Mutational analysis of a nanobody against a PepSY domain-containing protein

The target is a PepSY domain-containing protein from Hyphomicrobiales, with the sequence: MQPRAGAVRSTGETAPADLQLLCASEAATRLGTTESVLPVSSMAGPNGTYQVNLAVGSGQAVCFVDNNGIVQSVTMV

The starting nanobody, numbered sequentially along its chain, is: DVQLQESGGGLVQAGGSLRLSCAASGSISSFYVVGWWRQAPGKEREFVARILSTGSTRLADSVKGRFTISIDSAENTLALQMNRLKPEDTAVYYCFAFNAINYWGQGTQVTVSS

The two are predicted to dock like this:
């Protein structure tokens, strides 16, 4: 299957896996949760950042991280 | 279940050095992110340093050039070498390791006297 050749690609560029996992780790720390935190999707953000959407237990959070691995914000949705 | 234990904290004069270690009950290389945070009295918890599973490292600007983070695979430990310590480095230092859940050590006190 060649999705780029002829299929609708998901909107937004996905973040590198290590940045998504960094977001998850940082979110667990900043939110003070002992619940599982897992990335569920990501997209390109402004100014060289990525938005990483996280499952936080049964809830959700949004993380912004830049290409240098600096987490800029984490917010519960 | 993962357990983390810090050691190497203590009292040191400004300009001195300490080496913190974090022993893990599981393989430290199996985690996606490992690192250190610290919390000084009356302050929010502060990022210090971390290593990603790719080997990529990051240190906070306030410790860059003075601290070094590393993994000793033979000892299965995460280390933080702290040089040219300042009174502002006084804090409880926490080791963390992440693989969907953040695991934390109990913390080790570092006190830097002037």
């Amino acid at each position: 299957m060649q999705p780029r050749a002829g299929a609708v690609r998901s909107t937004g560029e996905t973040a590198p896996a290590d940045l998504q996992l960094l977001c998850a780790s940082e979110a667990a720390t900043r939110l003070g949760t002992t619940e599982s935190v897992l990335p569920v999707s990501s997209m390109a953000g402004p100014n060289g950042t990525y938005q990483v959407n996280l499952a936080v237990g049964s809830g959700q959070a949004v993380c912004f991280v830049d290409n240098n691995g600096i987490v800029q914000s984490v917010t519960m949705v | 279940d993962v357990q983390l234990q810090e050691s190497g904290g203590g009292l040191v004069q400004a300009g001195g050095s300490l080496r913190l270690s974090c022993a893990a009950s599981g393989s430290i290389s199996s985690f996606y992110v490992v690192g250190w945070w610290r919390q000084a009295p009356g302050k929010e918890r502060e990022f210090v340093a971390r290593i990603l599973s790719t080997g990529s490292t990051r240190l906070a600007d306030s410790v860059k050039g003075r601290f070094t983070i590393s993994i000793d695979s033979a000892e299965n430990t995460l280390a933080l070498q702290m040089n040219r310590l300042k009174p502002e480095d006084t804090a409880v230092y926490y080791c963390f390791a992440f693989n969907a859940i953040n695991y934390w050590g109990q913390g080790t006190q570092v006190t830097v006297s002037s």

All structures and outcomes described here are computed predictions, and none has been measured.

The first step combines R58Y in CDR2 with F98Y in CDR3, and predicted affinity is much higher. Arg58 hydrogen-bonds to the backbone of target Asn68 and contacts Ile70, whereas Tyr58 lies against Leu19, Leu22, Asn68 and Gly69, a partly nonpolar surface suited to a ring. Tyr98 retains the phenylalanine's contacts with target Ala24 and Ser25 and adds a hydrogen bond to the Val37 backbone. Elsewhere, binder Arg50 gains a salt bridge to target Glu26, and binder Thr54 a hydrogen bond to Asp18. The pair is carried forward as the running best.

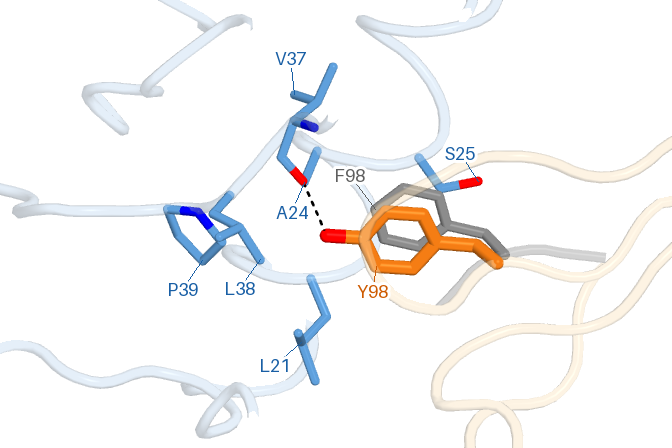
F98Y near target Ala24, Ser25 and Val37, with the old side chain in gray, the new one in orange and target residues in blue. These views use one predicted model apiece and draw its polar contacts as dashes; only those that persist from model to model count as bonds in the text.

V33T in CDR1 and A100S in CDR3 are together computed to be unfavorable. Val33 rests on target Leu21 and Ser25, but the more polar threonine only grazes Leu21. Ser100 behaves like the alanine, with a backbone hydrogen bond to target Val37 and a contact with Leu38. Poorer packing at position 33 is a plausible cause, and neither mutation is kept.

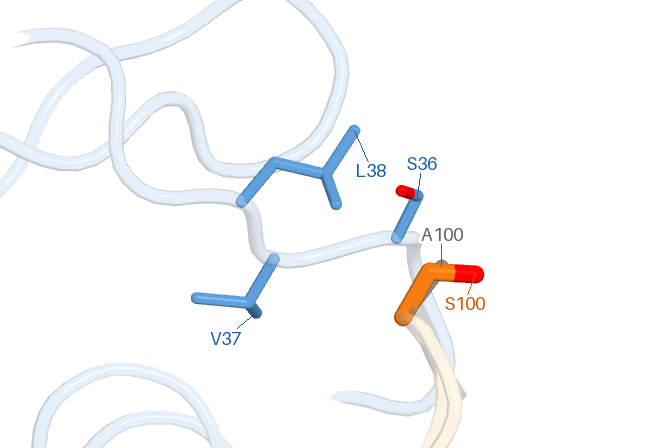
A100S beside target Ser36, Val37 and Leu38.

L52I, in CDR2, is predicted to stabilize the complex. Leu52 contacts only target Asp18 in the running best, while isoleucine also reaches Leu21 and Leu22. Branching closer to the backbone seems to fit these helical leucines better. Around Asp18, binder Thr54 loses its hydrogen bond, Tyr58 forms one and Ser56 comes into contact. Ile52 joins the running best.

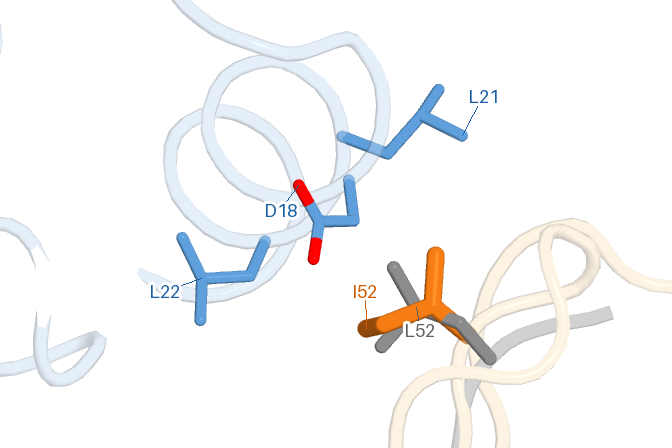
L52I with target Asp18, Leu21 and Leu22.

With I101R and N102L in CDR3, predicted affinity is lower. Ile101 only brushes the target loop from Thr34 to Ser36, and arginine adds a hydrogen bond to the Thr34 backbone. Asn102, however, hydrogen-bonds to target Thr29 and the Ser25 backbone, which leucine cannot do as it settles against Ala28 and Thr29. In this setting the new contacts apparently fail to repay the lost bonds, and the running best stands.

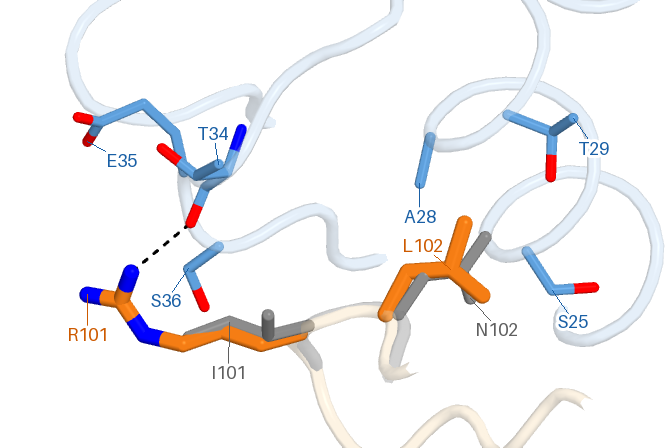
N102L and I101R with target Ser25, Ala28, Thr29 and the Thr34 to Ser36 loop.

Pairing T54R in CDR2 with I101V in CDR3 is predicted to be deleterious. Thr54 sits against target Asp18, whereas arginine makes only glancing contact with Ala17 and Asp18 and forms no salt bridge. Binder Ser56 and Tyr58 also lose their packing against Asp18. Val101 contacts target Ser36, a modest change, so the cost may lie in the loosening around Asp18. Both mutations are dropped.

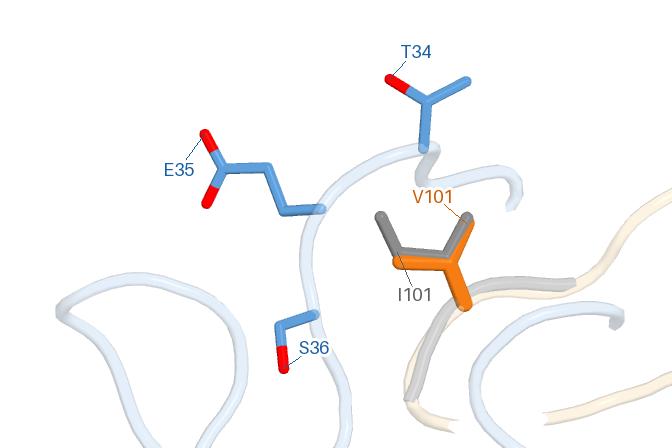
I101V next to target Thr34, Glu35 and Ser36.

The next step makes F96M, A100G, I101R and N102L in CDR3, and the set is computed to be favorable. Phe96 only skims target Ser25, and methionine has no lasting target contact. Gly100 gives up the contact with target Leu38 but preserves the backbone bond to Val37. Arg101 bonds to the Thr34 backbone and now also lies along Glu35 and Ser36, while Leu102 again trades hydrogen bonds for packing on Ala28 and Thr29.

Because I101R and N102L alone are computed to be unfavorable on the same parent, the reversal depends on F96M, A100G or both. Glycine may let the loop seat differently, although the contacts do not establish this. All four mutations enter the running best.

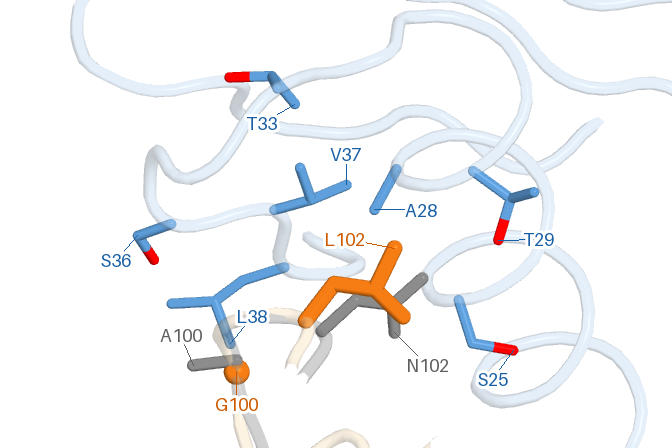
N102L and A100G with target Ala28, Thr29, Val37 and Leu38.

The reversion Y98F is predicted to be neutral. Phenylalanine loses the hydrogen bond to the target Val37 backbone but still contacts Ala24, Ser25 and Val37, and adds Ala28. The ring therefore appears to matter more than the hydroxyl, which hints that R58Y supplies much of the gain in the first step. Tyr98 is retained.

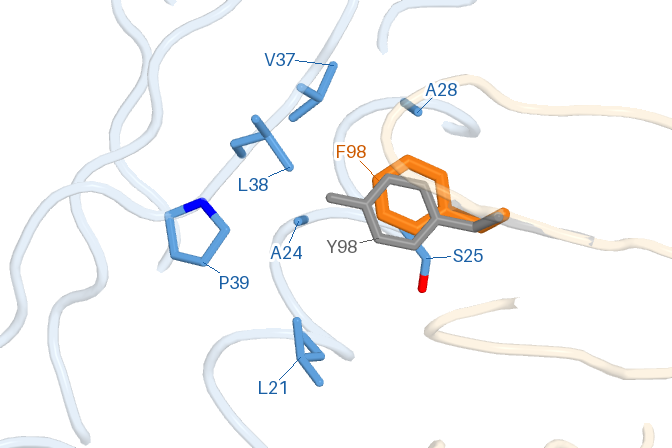
Y98F among target Ala24, Ser25, Ala28 and Val37.

R50P, T54S and Y58R in CDR2, with G100R in CDR3, are predicted to destabilize the complex greatly. The nanobody adopts a different pose, with Pro50 on target Leu38, Arg58 on target Ala55, and neither Ser54 nor Arg100 in steady contact. The salt bridge to Glu26, the tyrosine's bond to Asp18 and the backbone bond to Val37 all disappear. With so many anchors gone at once, no single mutation can be blamed, and the set is discarded.

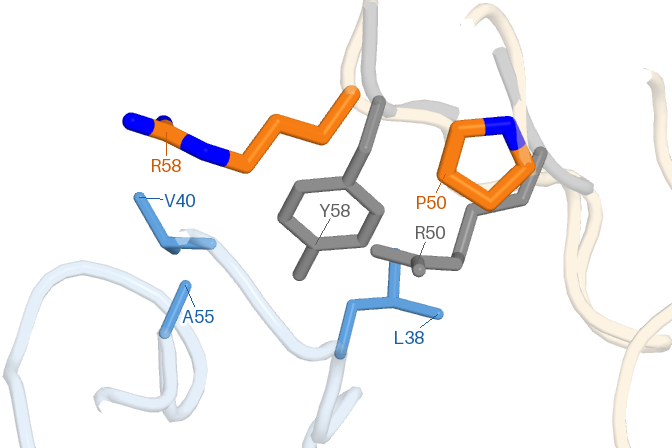
Y58R and R50P near target Leu38, Val40 and Ala55, with the old binder laid onto the new pose.

Predicted affinity is far lower when S53M in CDR2 accompanies Y98V, G100T and L102N in CDR3. No reliable pose emerges, so only the former contacts can guide interpretation. Ser53 is marginal, just reaching target Leu21. Valine, however, is too short to replace the ring spanning target Ala24, Ser25 and Val37, and a branched threonine may constrain the backbone that bonds to Val37. Asn102, which earlier designs accommodate, replaces the leucine on Ala28 and Thr29. None is adopted.

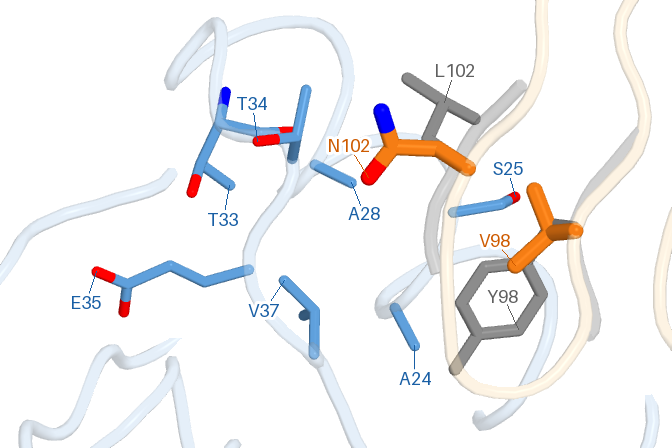
Y98V and L102N near target Ala24, Ser25, Ala28 and Val37, with the variant laid onto the earlier design's pose.

A step spanning all three CDRs, with Y32A, S56R, Y58E and L102F, is computed to be highly unfavorable and yields no dependable pose. It removes the Tyr32 ring from target Leu21, replaces the Ser56 that now hydrogen-bonds to Asp18, and enlarges the residue facing Ala28 and Thr29. It also puts an acid where Tyr58 bonds to the acidic Asp18, which could be repulsive. These effects cannot be separated, and the running best is unchanged.

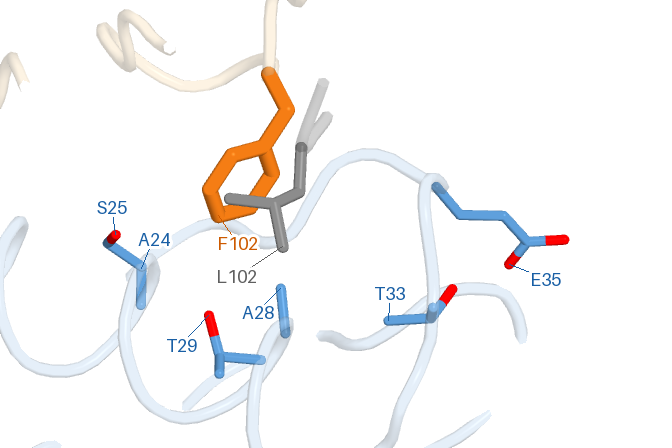
L102F with target Ala24, Ser25, Ala28 and Thr29.

Y32F in CDR1 with Y58K in CDR2 is predicted to be strongly deleterious, and the binding mode is again uncertain. Phenylalanine keeps a ring that could still meet target Leu21. Lysine lacks the flat surface that Tyr58 presents to target Leu22, Asn68 and Gly69, making it the likelier cause. Both tyrosines stay.

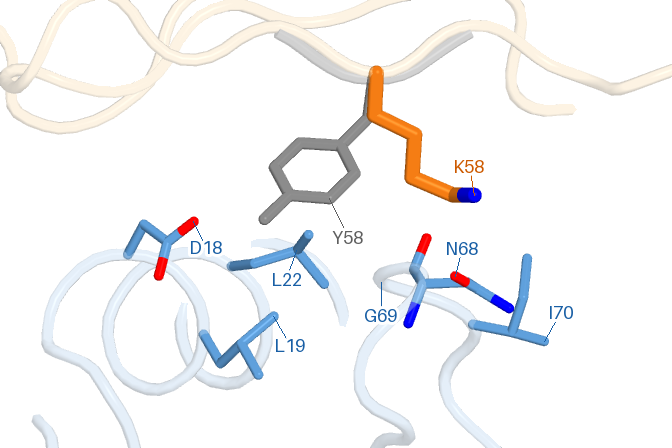
Y58K near target Asp18, Leu22, Asn68 and Gly69, with the variant laid onto the earlier design's pose.

R101Y, in CDR3, leaves predicted affinity essentially unchanged. Tyrosine loses the hydrogen bond to the target Thr34 backbone but lies along Glu35 and Ser36 as arginine does. Neither that bond nor the positive charge seems essential when another large side chain covers the loop. The running best keeps Arg101.

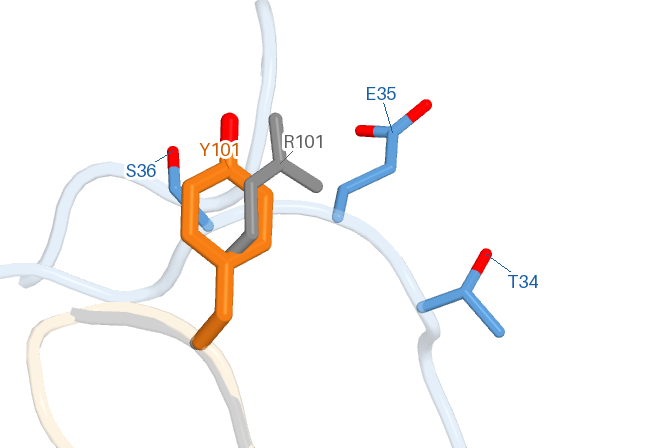
R101Y alongside target Thr34, Glu35 and Ser36.

For R50E in CDR2 and L102D in CDR3, predicted affinity is much lower, and the nanobody cannot be placed with confidence. Arg50 contacts target Leu22 and pairs with Glu26, so glutamate would turn an attraction into a repulsion. Aspartate would put a charge where Leu102 covers target Ala28 and Thr29. Either could account for the loss, and both are rejected.

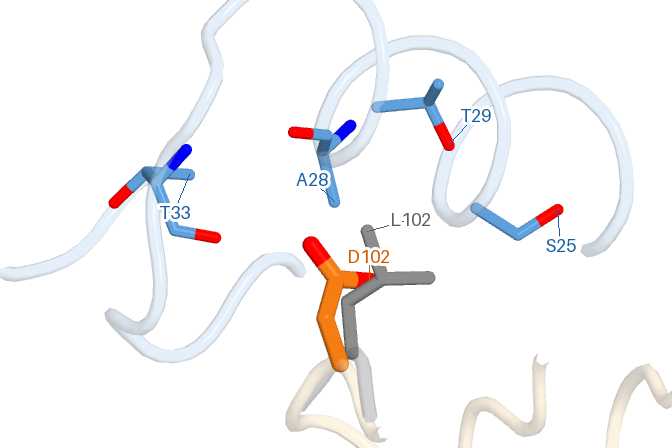
L102D near target Ser25, Ala28 and Thr29, with the variant laid onto the earlier design's pose.

Y58R and R101I, which restore starting residues in CDR2 and CDR3, are predicted to destabilize the complex severely. Arg58 returns to the target Asn68 backbone and Ile70, abandoning Asp18, Leu22 and Gly69. Ile101 contacts only Ser36. The changes spread, as binder Arg50 and Trp37 lose target Glu26 and binder Ile52 loses Leu21. This mirrors the first step and suggests that Tyr58 helps seat its neighbors on the helix, though R101I may contribute. The reversions are not kept.

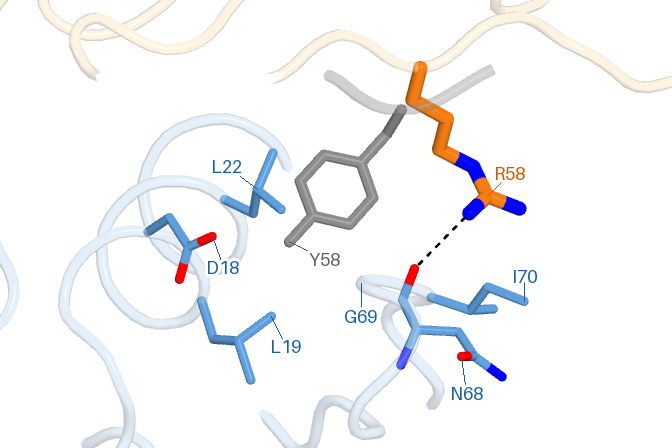
Y58R with target Asp18, Leu22, Asn68, Gly69 and Ile70.

On its own, S56R in CDR2 is predicted to be neutral. A salt bridge to target Asp18 replaces the serine's hydrogen bond and packing, apparently an even exchange. This also makes S56R an unlikely sole cause of the large loss seen with Y32A, Y58E and L102F. Ser56 remains in the running best.

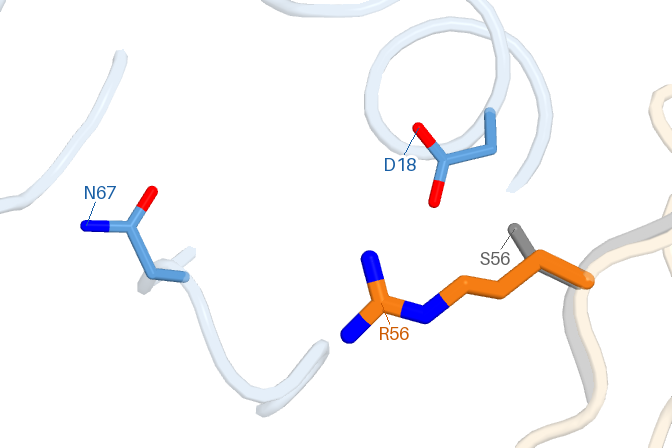
S56R near target Asp18 and Asn67.

The combination of T54I and S56H in CDR2 with G100S and R101S in CDR3 is computed to be very unfavorable. Ile54 holds target Asp18 but loses Ala17, and His56 still hydrogen-bonds to Asp18. Ser100 keeps the backbone bond to Val37 and adds Leu38, while the short Ser101 scarcely reaches Thr34 and Ser36. Reduced loop coverage and the loss of glycine may both count, but the contacts do not fully explain so large a drop. The set is not carried forward.

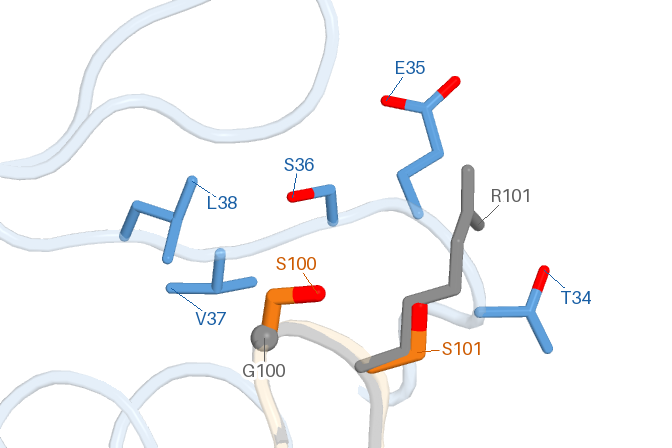
G100S and R101S along target Thr34 to Leu38.

R101K with L102Y, in CDR3, gives far lower predicted affinity. Lysine preserves the charge but contacts only target Ser36, losing Glu35 and the bond to Thr34. Tyr102 keeps Ala28 and Thr29 and extends to Gly32, yet binder Trp37 loses target Glu26 and Thr29, and binder Tyr98 no longer packs against Val37. The larger ring may wedge the surfaces apart. The running best is retained.

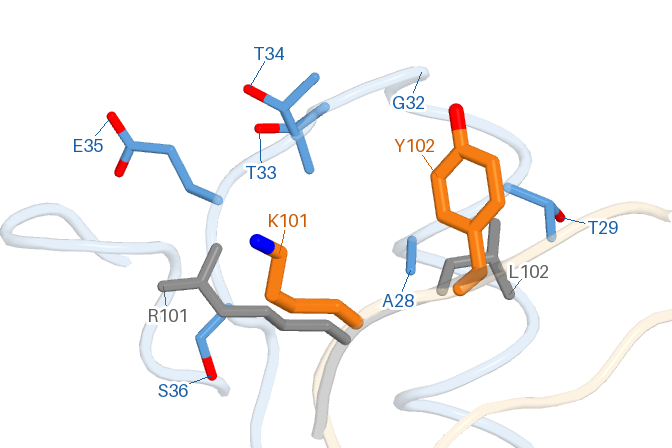
L102Y and R101K with target Ala28, Thr29, Gly32 and Thr34 to Ser36.

Y32Q in CDR1 and R50L in CDR2 are predicted to be highly deleterious, with no trustworthy pose. Glutamine replaces the ring on target Leu21 with a polar side chain. Leucine might still reach target Leu22 but cannot pair with Glu26, so hydrophobic contact may be insufficient at position 50. Neither mutation is isolated, and neither is kept.

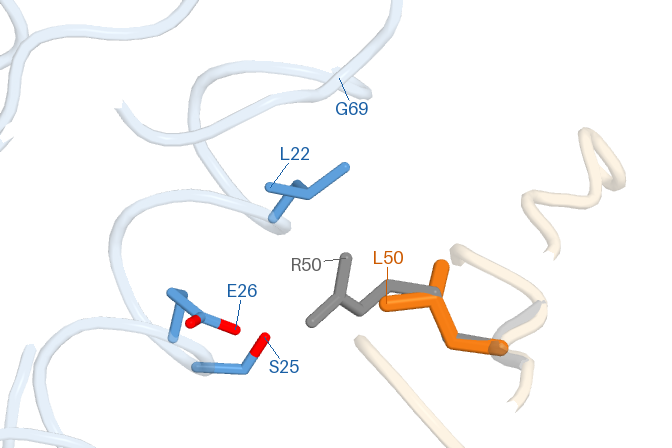
R50L near target Leu22, Ser25 and Glu26, with the variant laid onto the earlier design's pose.

The best design overall carries L52I, R58Y, F96M, F98Y, A100G, I101R and N102L. Its modelled interface is confident, and its predicted affinity is much higher than that of the start.

Its sequence is: DVQLQESGGGLVQAGGSLRLSCAASGSISSFYVVGWWRQAPGKEREFVARIISTGSTYLADSVKGRFTISIDSAENTLALQMNRLKPEDTAVYYCMAYNGRLYWGQGTQVTVSS

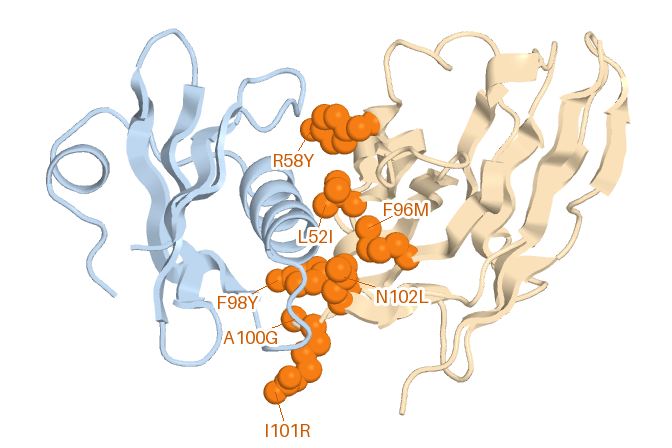
The final complex, with the target in pale blue, the binder in pale orange and side chains that differ from the start as orange spheres.

For this target, the predictions favor a binder that covers the helix from Ala17 to Thr29 and bonds to the Val37 backbone. On the nanobody, they favor tyrosine at 58 against target Asp18, Leu22, Asn68 and Gly69, arginine at 50 opposite Glu26, and isoleucine at 52 on the helical leucines, with Tyr32 and Val33 covering Leu21. Framework Trp37 and Trp104, never varied, rest on target Thr29. Near target Asp18, binder Thr54 is best retained, and position 56 accepts serine or arginine.

In CDR3, the predictions favor an aromatic ring at 98 and arginine or tyrosine at 101, with Leu102 preferred only in the company of Met96 and Gly100. They argue against charged replacements for Tyr58, loss of Arg50 or the ring at 98, larger residues in place of Gly100, and acidic or aromatic residues at 102. Most of these cautions come from combined mutations, so they are less certain for any one position.